Interviewer: The target is a bacterial flavodoxin domain-containing protein: MNVLVVYQSNTGFTAQYAEWIAQALGGEAKPLKQVTASEISAAGMVIYGGWIFGNMISGLNKMTGRGCKPAAVFAVGATPASERISQAITETNKLGDTPFFYLEGGFRTDKLSFFQKILLKMVKKMAAQKENKTEQDLFMEQTLGTSFDRSDKKTIEPLVTYCKGLNG

The starting minibinder is: SEFAEEIDRIFNRILEAAEEGDDEEVERLGREIIRKVDAYVAENPDNAEDAEMFKFTLRMMVAALVNGTVDEFLEAFSLFF

Designer: All structures and outcomes here are model predictions, untested by experiment.

Interviewer: The first round is F11Y/V37I/M60L. The binder's F11 rests on target M122, K125 and M126, V37 meets target F115, and M60 grazes target G54. Would these swaps disrupt binding?

Designer: No, predicted binding looks undisturbed, and the starting design remains the baseline. Y11 hydrogen-bonds to the target's M122 backbone but leaves M126, perhaps an even trade. The other two keep their contacts.

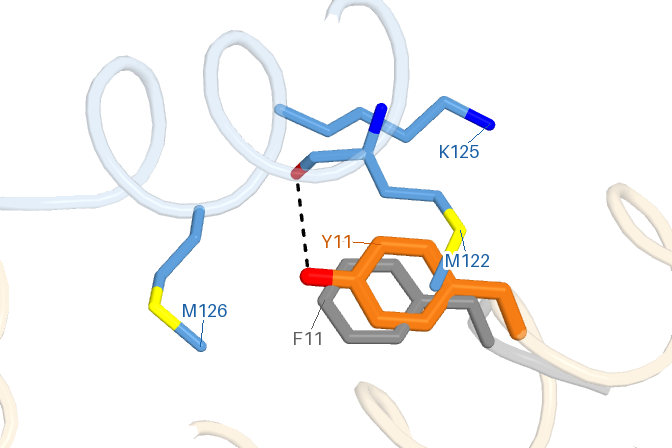
F11Y beside target M122, K125 and M126, with the old side chain gray, the new one orange and target residues blue. Each close-up shows one of several predicted models, with close polar atoms joined by dashes; the discussion ignores those that don't recur across predictions.

Interviewer: Binder Y40 lies against target F114 and F115, and L65 against target M126. Can Y40R/L65I out-bind the baseline?

Designer: No, it ties in the prediction, so neither swap stays. R40 keeps only F114, and I65 has no steady contact. New packing elsewhere, including binder F81 on target F53, may compensate.

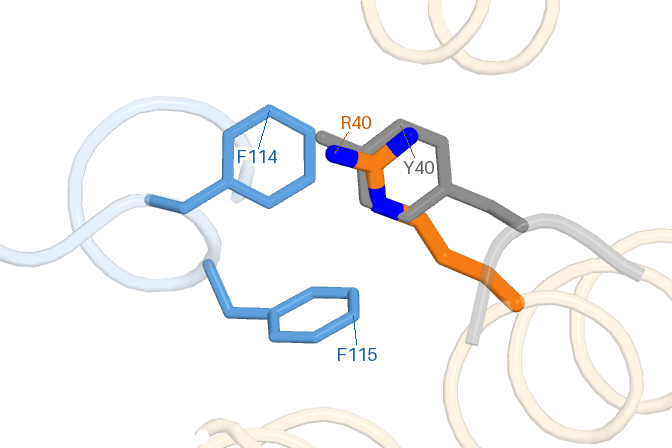
Y40R with target F114 and F115.

Interviewer: F11W/V37F/F56K revisits binder positions 11 and 37 and replaces F56, which touches target M56. Better, worse or equivalent?

Designer: Equivalent, as modelled, and the baseline stands. All three keep their partners, and W11 adds a hydrogen bond to the target's M122 backbone. Position 11 seems to accept various aromatic rings.

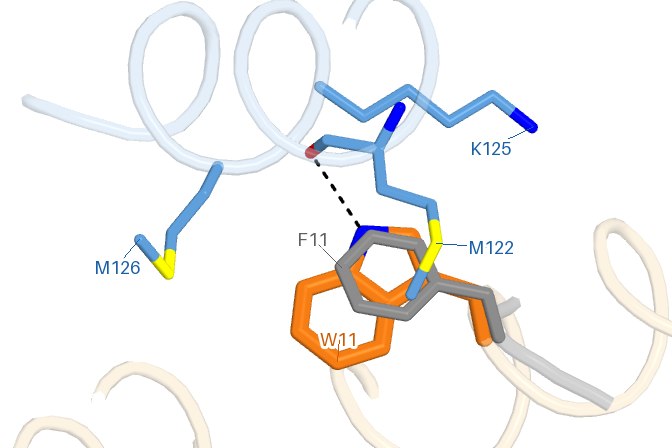
F11W with target M122, K125 and M126.

Interviewer: Binder I7, in the first helix, contacts target I118. In brief, what should I7L do to binding?

Designer: It is expected to have no real effect, and is set aside. Leucine still meets I118, as suits a similarly sized hydrophobic residue.

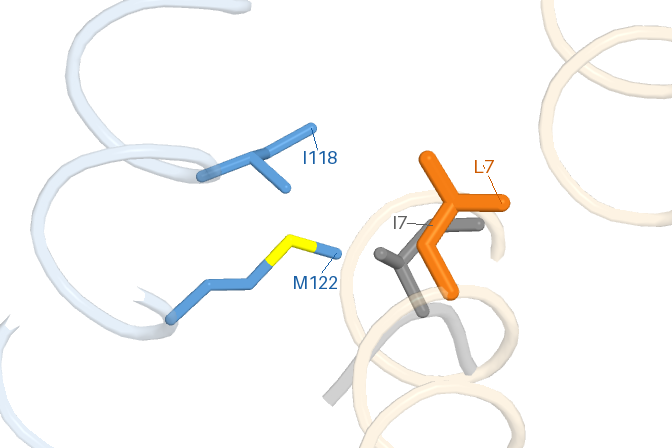
I7L with target I118 and M122.

Interviewer: Next is F3W/F77Y/F81S. Binder F3 covers target F114, F115 and I118; F77 touches target G54, V123 and M140; and the terminal F81 lies on target W51 and F107. Would this disrupt binding?

Designer: No, it enhances predicted binding and becomes the baseline. W3 and Y77 pack much as before. S81 relocates against target V76, G77 and A78, hydrogen-bonding to target T11 and the G106 backbone. A small polar residue plausibly fits there, though the three swaps share the credit.

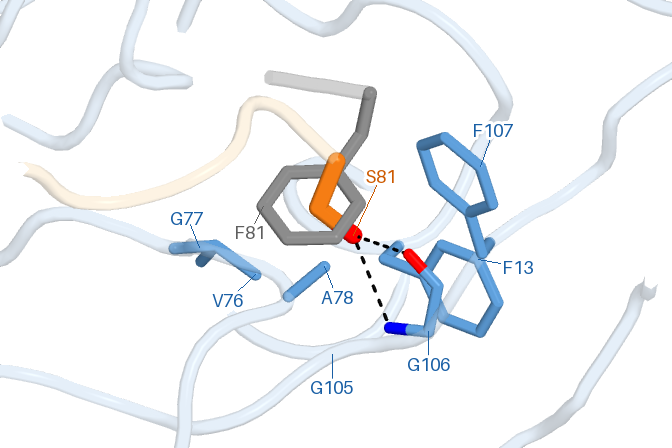
F81S with target F13, V76, G77, A78 and G105 to F107.

Interviewer: E19K/S81F changes binder E19, which only brushes target Q129, and the serine just described. Can it out-bind the new baseline?

Designer: No, it is predicted to fall short and is dropped. K19 stays marginal, while F81 moves to target F107 and L112, giving up both hydrogen bonds. That loss is the likelier cause.

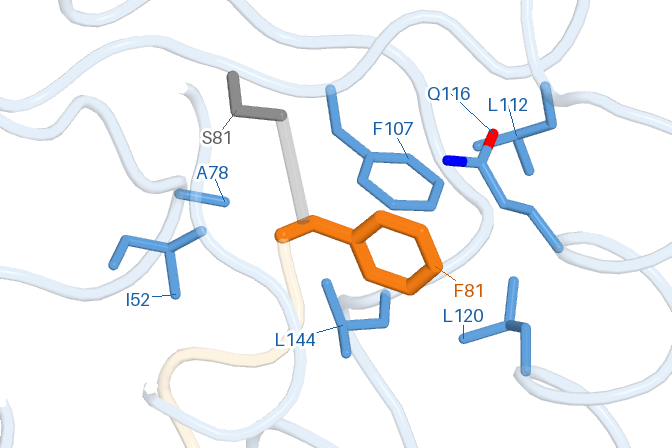
S81F with nearby target residues, including A78, F107 and L112.

Interviewer: Binder A76 makes a backbone hydrogen bond to target N55. Binder L79 touches target A78, F139, M140 and T143, its backbone bonding to A78 and T79. How does A76V/L79F rate?

Designer: Computed as equivalent, so it is not kept. V76 adds contact with target A88. F79 retains the backbone bonds and packs against target L120, V123, M140 and L144, apparently exchanging one greasy surface for another.

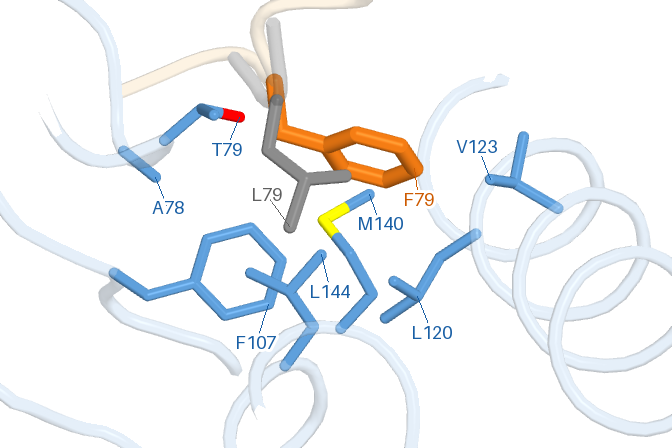
L79F with target residues including L120, V123, M140 and L144.

Interviewer: Now F54E/F56H/L79F. Binder F54 sits among target F115, I118, L119 and M122, F56 skims target M56, and L79 is as before. What is the expected effect?

Designer: It should diminish binding, so the baseline holds. E54 loses I118 and M122, H56 meets M56, and F79 sits roughly as last round. Since L79F featured in a tie, I suspect the glutamate, a charge placed in a hydrophobic patch.

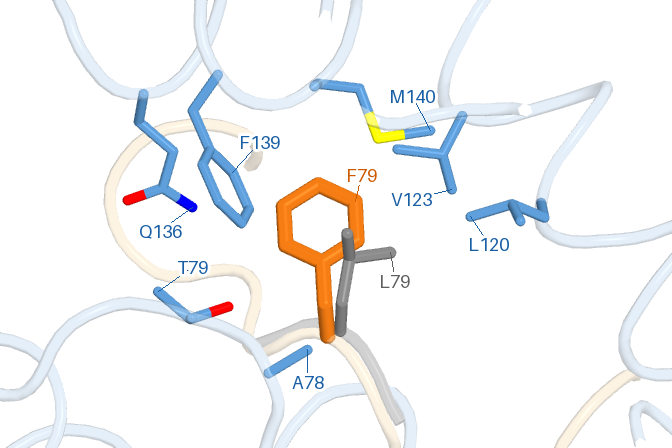
L79F with target residues including L120, V123, Q136 and M140.

Interviewer: Binder D71 forms a salt bridge with target K130, and F56 still skims target M56. Would F56Y/D71E disrupt binding?

Designer: No, modelled binding holds level, and neither is adopted. Y56 rests on target M56 and T92. E71 touches K130 without the bridge, though one appears between binder E49 and target K62, so gains and losses may cancel.

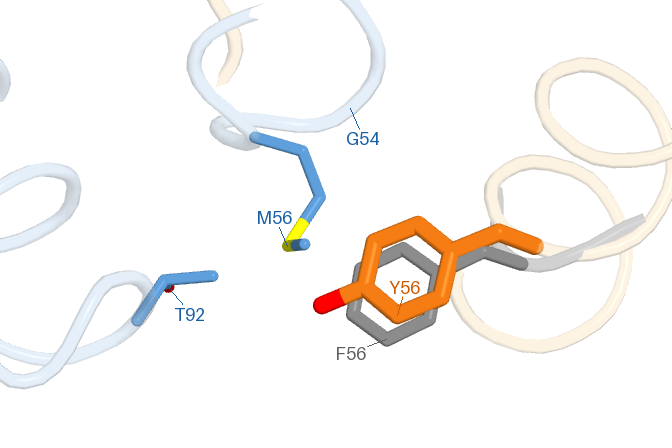
F56Y with target G54, M56 and T92.

Interviewer: L79N alone replaces the binder leucine lying on target A78, F139, M140 and T143. Can it beat the baseline?

Designer: Yes, the prediction says it can, and it becomes the baseline. The asparagine turns toward target G77 and T79, hydrogen-bonding to the A78 and T79 backbone and to the T79 and Y102 side chains. Its amide both donates and accepts hydrogen bonds, probably anchoring the tail in a way leucine and phenylalanine cannot.

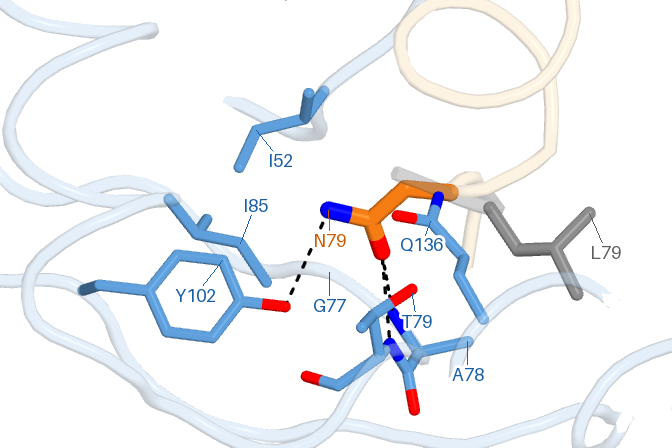
L79N with target residues including G77, A78, T79 and Y102.

Interviewer: Binder T57 contacts target F53 and L119, while A76 now bonds backbone to backbone with target G54 and N55. Is T57A/A76K better, worse or equivalent?

Designer: A better binder, as predicted, and both swaps carry forward. A57 keeps its partners, K76 keeps G54, and binder F80 gains target L112 and Q116. Alanine may allow closer seating, but the contacts don't clearly explain the gain or separate the swaps.

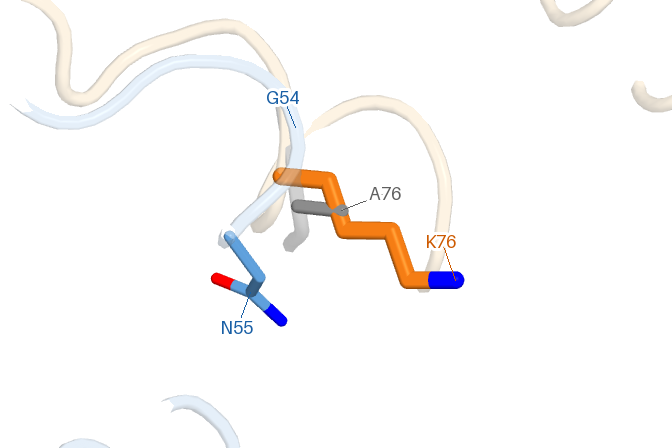
A76K with target G54 and N55.

Interviewer: Take F11L/L15Y/A57L. Binder F11 spans target M122, K125 and M126, L15 lightly touches target K125, M126 and Q129, and A57 faces target F53 and L119. What should we expect?

Designer: Much weaker predicted binding, so all three are discarded. L11 retains only M122, while Y15 takes over K125 and M126 and bonds to the M122 backbone. L57 keeps its partners, but binder F54 loses target M122. Losing the ring at 11 or crowding at 57 could be responsible.

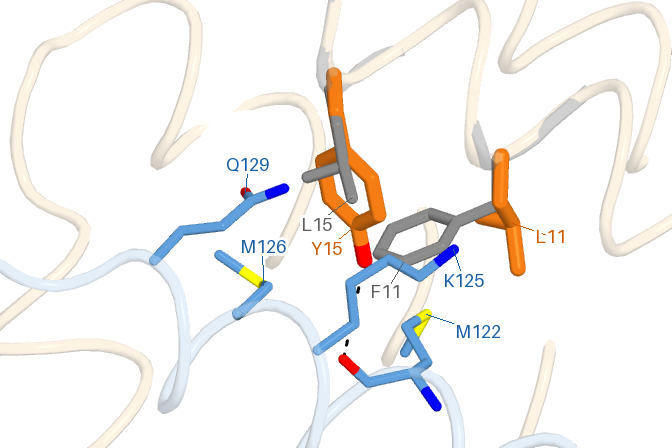
L15Y and F11L with target M122, K125, M126 and Q129.

Interviewer: A57Y/V70H/S81Q changes that same alanine, binder V70 on target M126, and the serine bonded to target T11 and G106. Would it disrupt binding?

Designer: Yes, severely in the model, and the baseline stays. Y57 adds a bond to the target's F53 backbone, and H70 nearly loses M126. Q81 keeps the G106 bond but swaps T11 for target N10 and I52. Extra bulk at 57 or 81 may unsettle the fit, though no swap is isolated.

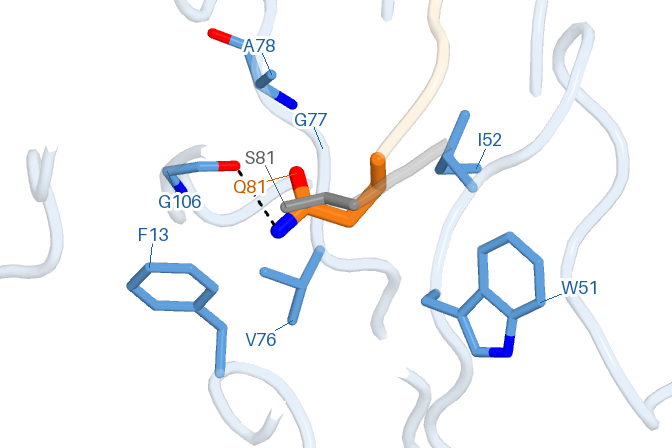
S81Q with target residues including W51, I52, V76, G77 and G106.

Interviewer: And S81N by itself, where the binder's serine nestles against target V76, G77 and A78? Can it out-bind the baseline?

Designer: No, it is predicted to fall far short, so serine stays. N81 still bonds to target T11 and G106, but binder N79 loses its bond to target Y102 and its backbone pairing with target A78. A larger residue seems to displace its neighbor, consistent with the setbacks involving phenylalanine and glutamine.

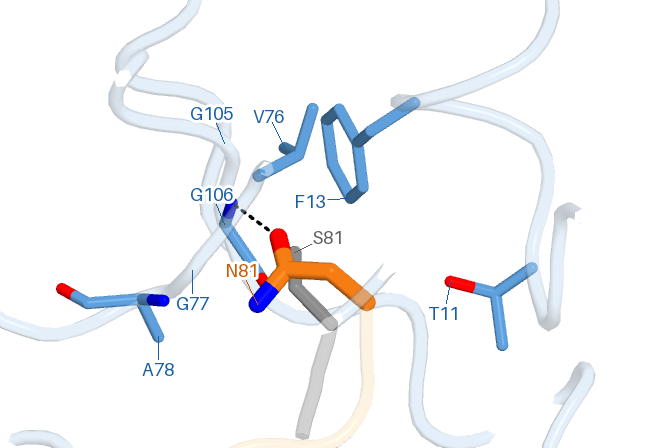
S81N with target T11, F13, V76, G77, A78, G105 and G106.

Interviewer: Binder A51 touches target F115, and T69, in a loop, has no lasting target contact. How does A51G/T69K compare?

Designer: Equivalent in the prediction, and not retained. G51 hardly reaches F115, but binder V41 now does, possibly making up the difference. K69 stays clear of the target.

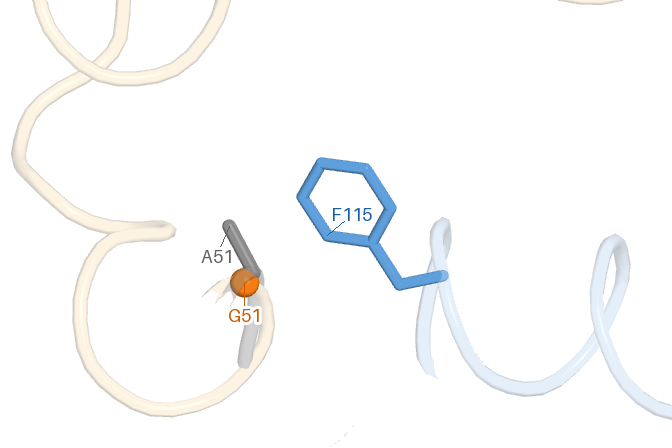
A51G with target F115.

Interviewer: Which design comes out best overall?

Designer: The one carrying F3W/T57A/A76K/F77Y/L79N/F81S, with a confidently modelled interface and far better predicted binding than the start: SEWAEEIDRIFNRILEAAEEGDDEEVERLGREIIRKVDAYVAENPDNAEDAEMFKFALRMMVAALVNGTVDEFLEKYSNFS

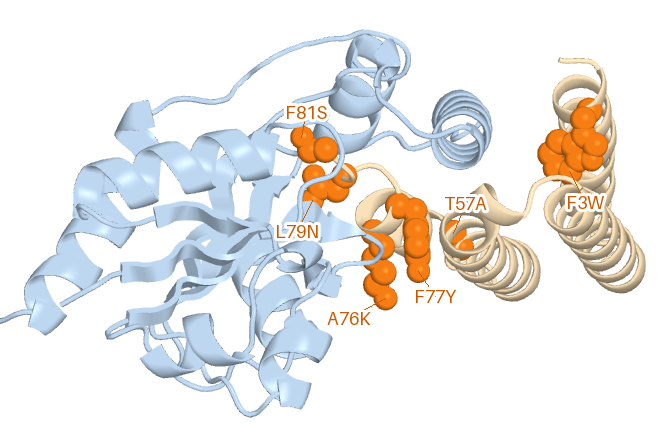
The final complex, with the target pale blue, the binder pale orange and side chains changed from the start as orange spheres.

Interviewer: What does this target want from a binder?

Designer: The predictions favor hydrophobic cover for the target helix running from F114 to M126: aromatics at binder positions 3, 11 and 54, supported by M61 and L74. Around that patch, binder D8 pairs with target K121 and K125, and E75 with target R84.

In the binder's tail, they favor asparagine at 79 to bond with target A78, T79 and Y102, phenylalanine at 80 against target W51 and F53, and a small serine at 81.

They argue against enlarging 81 and, less certainly because those swaps came in groups, against bulk at 57, charge at 54 or losing the ring at 11. Exchanging similar hydrophobic residues is generally predicted to gain little.